# Antibody Fv variants against a Nocardia SPOR domain-containing protein

A tyrosine on a helix, with a small alanine and glycine close by, is the landmark of this site on a SPOR domain-containing protein from Nocardia. The site also takes in a lysine on a strand and several loops bearing aspartates.

Target sequence: MIKGVLIAESLVAGAKIEAIPLTLTGVYRVAVTDAADYQPPVWTIMYFDADDANADTLAERFADQLDAPGWYVDMHNDTTVYVVFPGKVFRYAIGDPAGRAEAVAYATGVAGVPDTQLWGEGNTPDPALT

Starting antibody Fv: VH: QVQLQESGPGLVKPSETLSLTCTVSGFSISGQYWHWVRQAPGKGLEWLGVIDTSGVIEYNTPFTSRLTISVDTSKNQFSLKLSSVTAADTAVYYCARLKGSYFDHWGQGTLVTVSS VL: EIVLTQSPDFQSVTPKEKVTITCRASQSVRRVLHWYQQKPDQSPKLLIKHASYLESGIPSRFSGSGSGTDFTLTINSLEAEDAATYYCQQQLGERSTFGQGTKLEIK

The two are predicted to dock like this:
Amino acid sequence: MIKGVLIAESLVAGAKIEAIPLTLTGVYRVAVTDAADYQPPVWTIMYFDADDANADTLAERFADQLDAPGWYVDMHNDTTVYVVFPGKVFRYAIGDPAGRAEAVAYATGVAGVPDTQLWGEGNTPDPALT
Amino acid sequence: QVQLQESGPGLVKPSETLSLTCTVSGFSISGQYWHWVRQAPGKGLEWLGVIDTSGVIEYNTPFTSRLTISVDTSKNQFSLKLSSVTAADTAVYYCARLKGSYFDHWGQGTLVTVSS
Amino acid sequence: EIVLTQSPDFQSVTPKEKVTITCRASQSVRRVLHWYQQKPDQSPKLLIKHASYLESGIPSRFSGSGSGTDFTLTINSLEAEDAATYYCQQQLGERSTFGQGTKLEIK
């Protein structure tokens, strides 16, 4: 079971994620206090479940559809964390500090993700965003 | 405050290896993206490559066979080696930090002349 | 490889004039496009980040616009100190590229 977080505003206009079943487990419209200048002040945060068999395909589809700068999609199953940026996918084992450190360096150095918006060390989204 | 300083020989003979070091002060180099950029006299900026301290390395395509970038975290330094140099490699060499997809800090640059 | 092409390569300009420099990308870089100013014997200096966001300490006569493949740097009411070479730069992924540069000289 893949569990992930998608911010609808993170996708480019015309983005399409088709033929991959996603189960929405929560949708929250949140006024964000730490939005960067290049990010909108209100986000639509969508929590989803997906089949493990679709993990790699789904990550590639997000990588093709994410806008830049400032966005990523994080998702995980029982063994693996996926962090997806425009054109780039990081995969690391849950609890791997070196794998996380590499993805964090990319998030802030390349993708323009503010330091306050990184995913949790356990790969779970911060509930405070809801 | 992050500061970057290039150091190394200003003159290198043709066919030899150009070697430069960038010393980072005011900040740890761990977890950051570090780049080399050069500029031939009267020419534009040319990106050479990048390293982070986790070992991610990318080189600009023309340089993949001649360029080595390395990091020494104990000295807070990263380095460039360019082998088999010619006069075309004469340039000012800059080190730079990438943050937010742009270069937010640059070294002062060091001129390296390739000449007999 | 993403190629950035600037126009013009060179322009002779009069103080107080409005100057426009363009940068075209060979493929979309979204808004991941930055502008630098470089004066002789100096390191490049960041002016505009993410297409349109002015760097702290840069005069408000500088502005940027665009997204995707077409970008513009504008200098409203040029000052003599703005004589320099201007570069666009992108790093949408792990590889950076620069435009070839636009040199502005004062008449």

The structures, and the verdicts on whether a mutation strengthens, weakens or maintains binding, come from computation rather than experiment. The prefixes H: and L: mark the binder's heavy and light chains, and unprefixed residues belong to the target. Numbering is sequential along each chain. Each mutant is compared with the parent sequence, meaning the best design up to that point.

## CDR-H1 and the target helix

H:Y33V is predicted to diminish binding greatly. The parent's tyrosine lies against A105, Y106 and V110 on the helix, whereas the valine mutant cannot be placed reliably on the target. A short, branched side chain probably cannot cover the surface that the ring does.

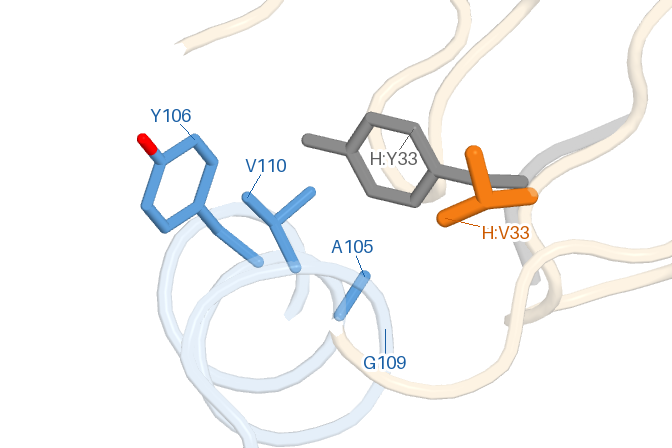
H:Y33V laid onto the parent's pose near A105, Y106, G109 and V110, with the old side chain gray, the new one orange and target residues blue. These views use one predicted model apiece and draw its polar contacts as dashes; the text counts only contacts that most of the models share.

With H:G31R, predicted binding is much weaker. The glycine only grazes A105, and the arginine mutant has no dependable bound model. There may be too little room for a long, charged side chain, or the loop may need glycine's flexibility.

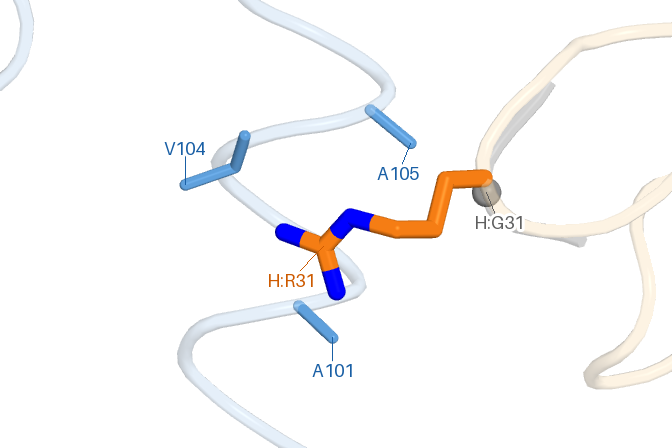
H:G31R overlaid on the parent's pose beside A101, V104 and A105.

## CDR-L2 at the D37 loop and CDR-L3 at K88

The L:Y53N mutant is predicted to bind far more weakly. This CDR-L2 tyrosine hydrogen-bonds to the backbone of D37 and rests against D37 and Y38, while asparagine leaves the docking uncertain. Asparagine can also form hydrogen bonds, but it likely lacks the reach and the broad face needed here.

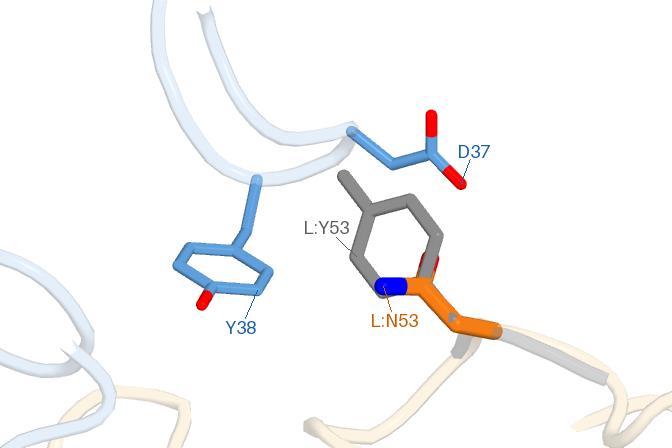
L:Y53N on the parent's pose, with D37 and Y38.

L:E94Y, in CDR-L3, is predicted to boost binding and is carried forward. The glutamate forms a salt bridge with K88 and touches Y106; tyrosine gives up the charge pairing and packs against both. Elsewhere, H:Y33 gains a hydrogen bond to the Y106 backbone and a contact with G109. A ring against the lysine's hydrocarbon stem and the neighbouring aromatic appears to be worth more than the salt bridge.

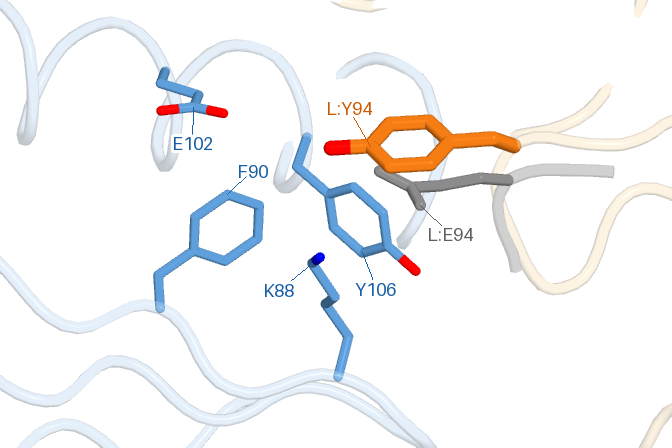
L:E94Y among K88, F90, E102 and Y106.

## CDR-H3 at the helix end and the light chain at the A68 loop

H:S101F, in CDR-H3, is predicted to be highly damaging. The serine's backbone hydrogen-bonds to that of G109, and no convincing complex emerges with phenylalanine. Backbone pairing requires a close approach, which a bulky ring could obstruct.

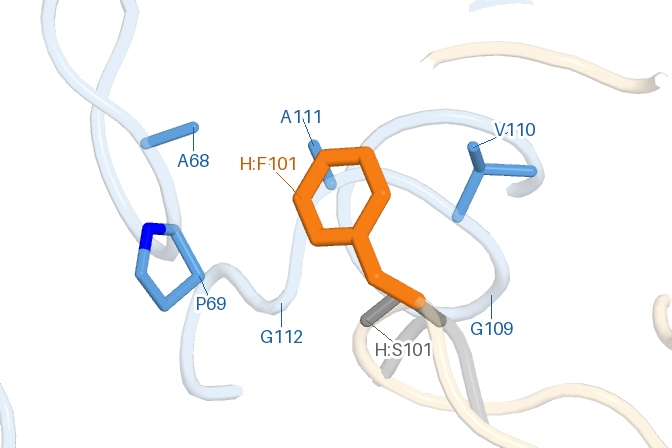
H:S101F with A68, P69 and the stretch from G109 to G112.

Predicted binding is far weaker for L:R31L, in CDR-L1. In the parent sequence, the arginine forms a salt bridge with D67 and a backbone-to-backbone hydrogen bond with A68. The leucine mutant's position is unresolved. Leucine cannot pair with a carboxylate, and its hydrophobic side chain may suit this partly polar loop poorly.

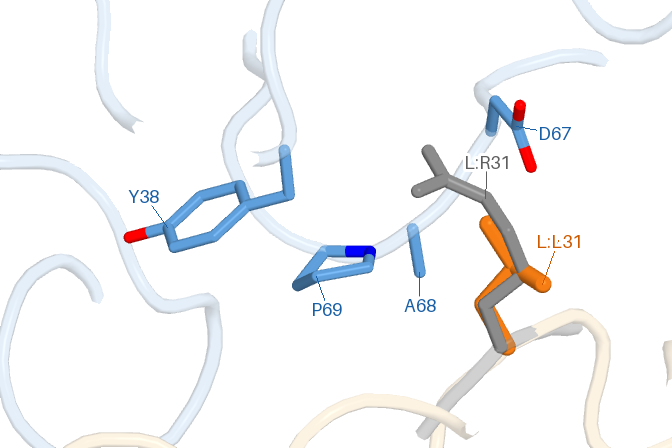
L:R31L superimposed on the parent's pose near Y38, D67, A68 and P69.

L:L92R, in CDR-L3, is predicted to diminish binding sharply. The leucine makes only glancing contact with A68, and the arginine mutant yields no trustworthy placement. So slight a contact does not explain the size of the loss.

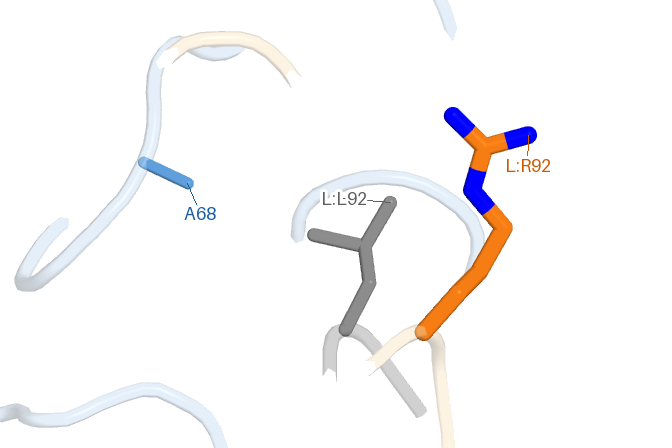
L:L92R next to A68.

The CDR-L1 mutant L:R30H is predicted to bind more tightly and becomes the parent sequence. Arginine lies against V12 and A68 and hydrogen-bonds to the L66 backbone. Histidine instead hydrogen-bonds to D67 and to the A68 backbone, and packs against both residues. Its compact ring, able to donate or accept hydrogen bonds, seems well matched to this loop.

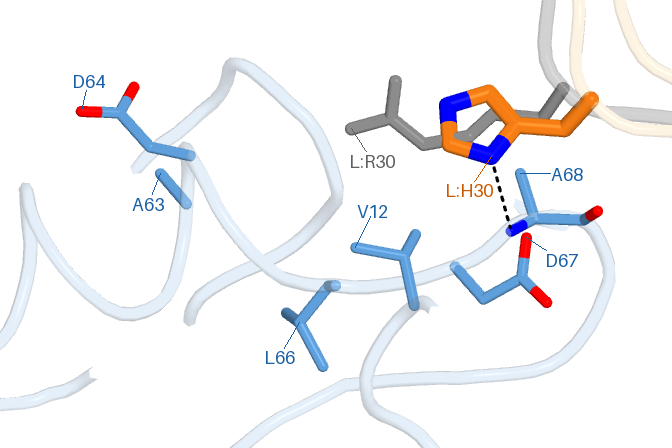
L:R30H with V12, L66, D67 and A68.

H:S101K is predicted to be severely damaging. Serine pairs its backbone with G109, but the lysine mutant settles into no clear binding mode. Lysine is flexible and charged where phenylalanine is rigid and nonpolar, which suggests that size is their shared problem.

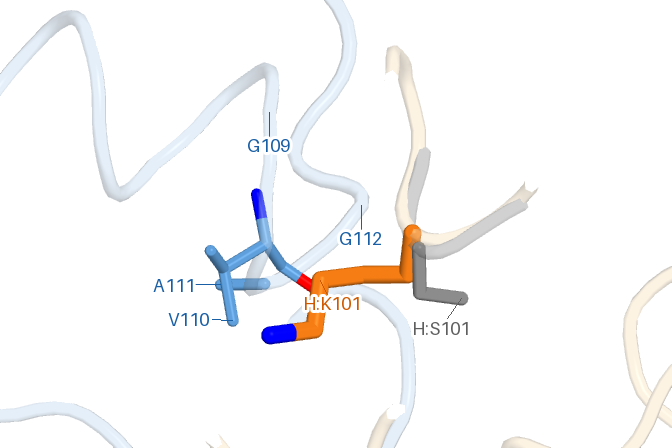
H:S101K laid onto the parent's pose beside G109, V110, A111 and G112.

For H:S101Y, predicted binding is much weaker. The tyrosine contacts A68, P69, V110 and A111, and its backbone hydrogen bond goes to V110 in place of G109. Meanwhile H:L98 loses contact with G109, H:G100 loses its backbone bond to T108, and L:H30 no longer packs against D67. The ring apparently makes its own contacts at the cost of displacing others.

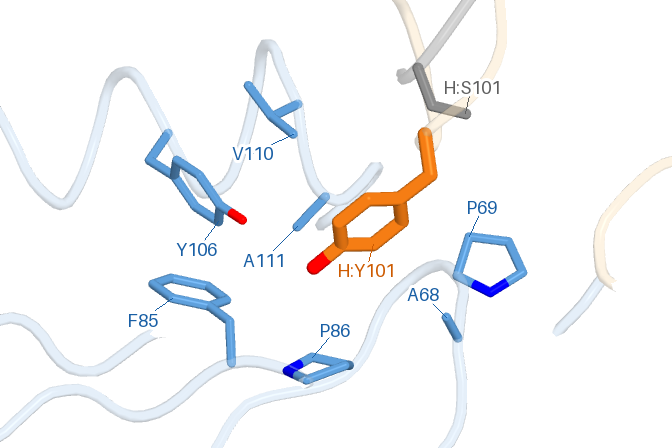
H:S101Y surrounded by A68, P69, Y106, V110 and A111.

## CDR-L2 and CDR-L1 along the target loops

L:H50M, in CDR-L2, is predicted to diminish binding substantially. The histidine sits against Y38 and P69, and with methionine the complex cannot be modelled with confidence. A flat ring probably fits against these cyclic side chains better than a flexible chain does.

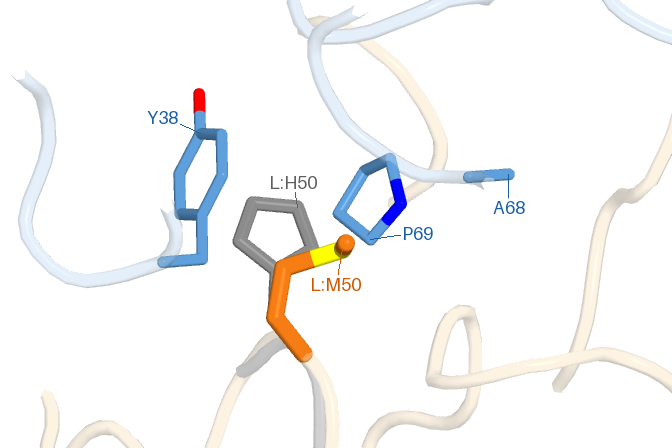
L:H50M on the parent's pose, with Y38, A68 and P69.

The L:H30F mutant is predicted to bind far more weakly. Histidine hydrogen-bonds to D67 and the A68 backbone, whereas phenylalanine has no polar side-chain atoms and gives no reliable docking. Since arginine also forms a hydrogen bond from this position, polarity likely matters more than simply having a ring.

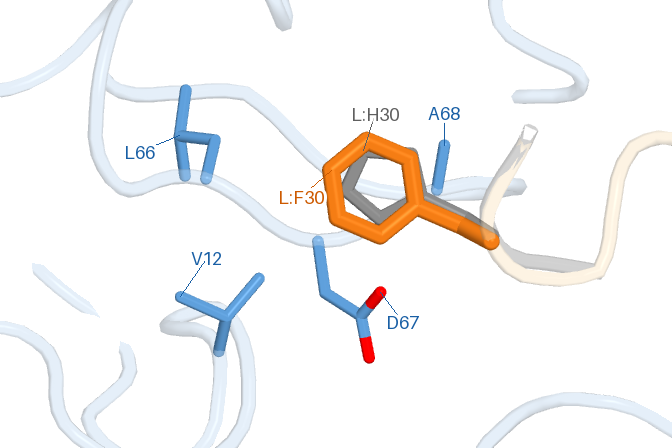
L:H30F overlaid on the parent's pose near V12, L66, D67 and A68.

## The helix face around Y106

H:Y33R is predicted to be very damaging. In the current parent sequence, the tyrosine spans A105, Y106, G109 and V110 and hydrogen-bonds to the Y106 backbone. The arginine mutant has no well-defined bound structure. Arginine offers length and hydrogen-bond donors, but its charge is presumably unwelcome on this largely nonpolar patch.

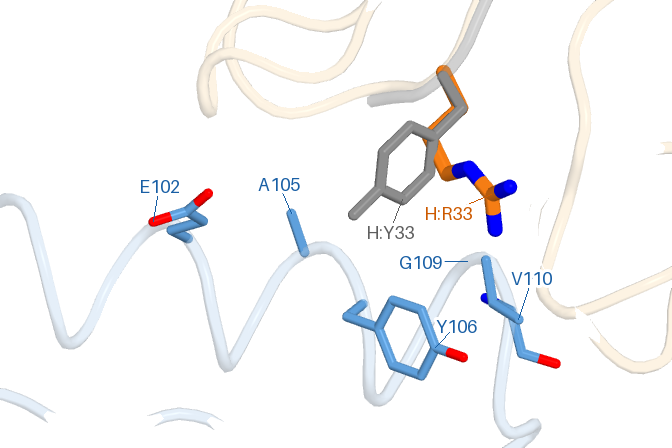
H:Y33R on the parent's pose, facing E102, A105, Y106, G109 and V110.

With L:Y94R, predicted binding is far weaker. Tyrosine lies against K88 and Y106, and its replacement leaves the Fv's placement in doubt. Arginine removes the aromatic ring and would bring a positive charge close to K88, so repulsion may add to the lost packing.

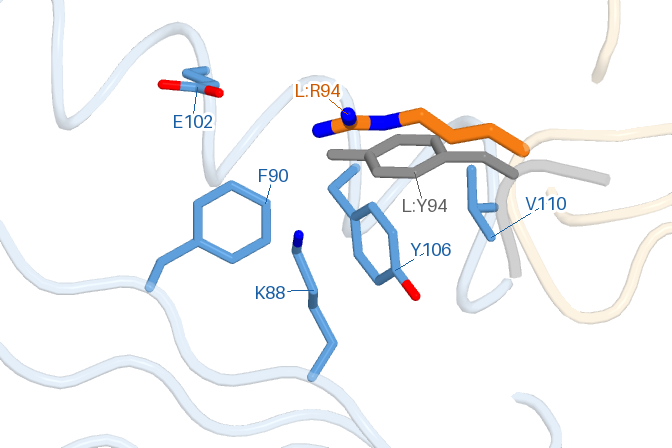
L:Y94R superimposed on the parent's pose near K88, F90, E102, Y106 and V110.

H:Y33L is predicted to diminish binding greatly. The tyrosine's helix contacts and its bond to the Y106 backbone give way to an uncertain model. Taken with valine and arginine, leucine suggests that neither hydrophobicity nor reach is enough, and that the helix favors a flat ring with a polar tip.

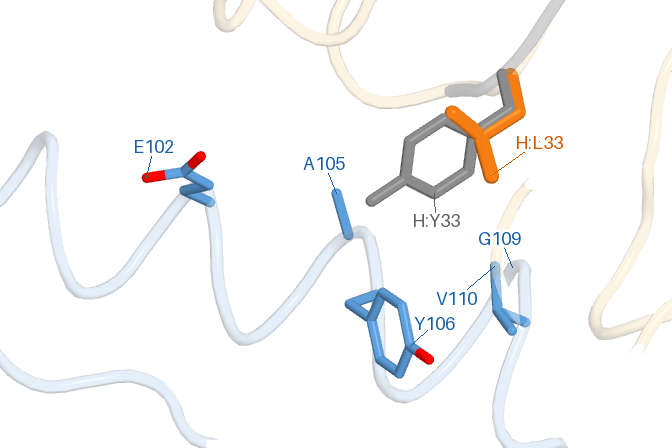
H:Y33L laid onto the parent's pose against E102, A105, Y106, G109 and V110.

## Backbone contacts at A68 and G109

The L:R31Y mutant is predicted to bind much more weakly. Here the parent's arginine pairs its backbone with A68 and leans on P69, while the tyrosine mutant cannot be positioned with any certainty. The D67 salt bridge is absent from this parent's model, so the contacts do not fully explain the loss. Both tyrosine and leucine may lack the flexibility or charge that suits this loop.

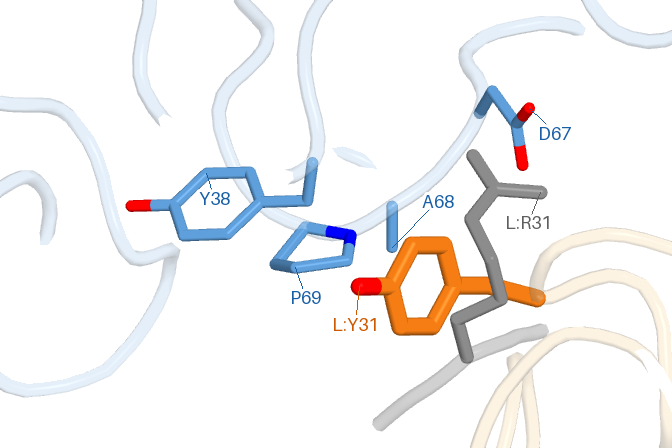
L:R31Y on the parent's pose beside Y38, D67, A68 and P69.

H:S101G is predicted to be advantageous, and the mutation is kept. Glycine makes the same backbone hydrogen bond with G109 as serine, so no new contact at this position accounts for the gain. Removing the side chain may let CDR-H3 settle more easily against the helix end, an inference consistent with the losses for phenylalanine, lysine and tyrosine.

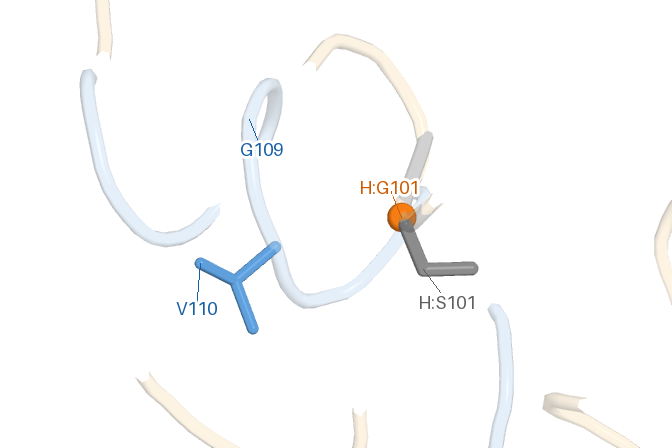
H:S101G beside G109 and V110.

## The whole interface

The best design overall carries L:E94Y, L:R30H and H:S101G. Its predicted binding is much stronger than that of the starting Fv, and its interface is modelled with confidence.

Final sequence: VH: QVQLQESGPGLVKPSETLSLTCTVSGFSISGQYWHWVRQAPGKGLEWLGVIDTSGVIEYNTPFTSRLTISVDTSKNQFSLKLSSVTAADTAVYYCARLKGGYFDHWGQGTLVTVSS VL: EIVLTQSPDFQSVTPKEKVTITCRASQSVHRVLHWYQQKPDQSPKLLIKHASYLESGIPSRFSGSGSGTDFTLTINSLEAEDAATYYCQQQLGYRSTFGQGTKLEIK

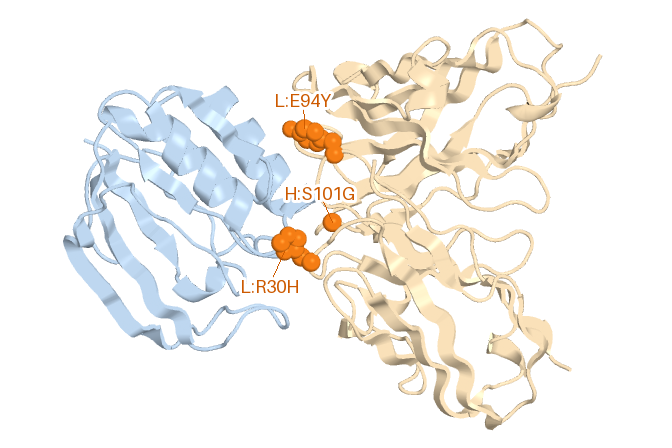
The final complex, with the target pale blue, the binder pale orange and the side chains that differ from the start as orange spheres.

## What the target wants from a binder

On the helix, the predictions favor tyrosines at H:33 and L:94. The first covers A105, Y106, G109 and V110 and bonds to the backbone, and the second lies against K88 and Y106. H:L98 adds nonpolar contact with G109 and V110, and H:S54 touches E102, though neither is varied here. At the helix end, glycines H:G100 and H:G101 pair backbone to backbone with the T108 and G109 segment.

Along the loops, the models prefer a compact hydrogen-bonding ring, histidine, at L:30 for D67, and arginine at L:31 beside A68 and P69, which L:V32 also contacts. The rings of L:H50 and L:Y53 together cover P69, Y38 and D37.

The predictions argue against large side chains at H:101, arginine at H:31, L:92 or L:94, phenylalanine at L:30, and leucine or tyrosine at L:31. They also disfavor every non-aromatic replacement tried at H:33, L:50 and L:53. Overall, they favor rings on the target's packing surfaces, polar groups near D67, and minimal bulk where the backbones meet.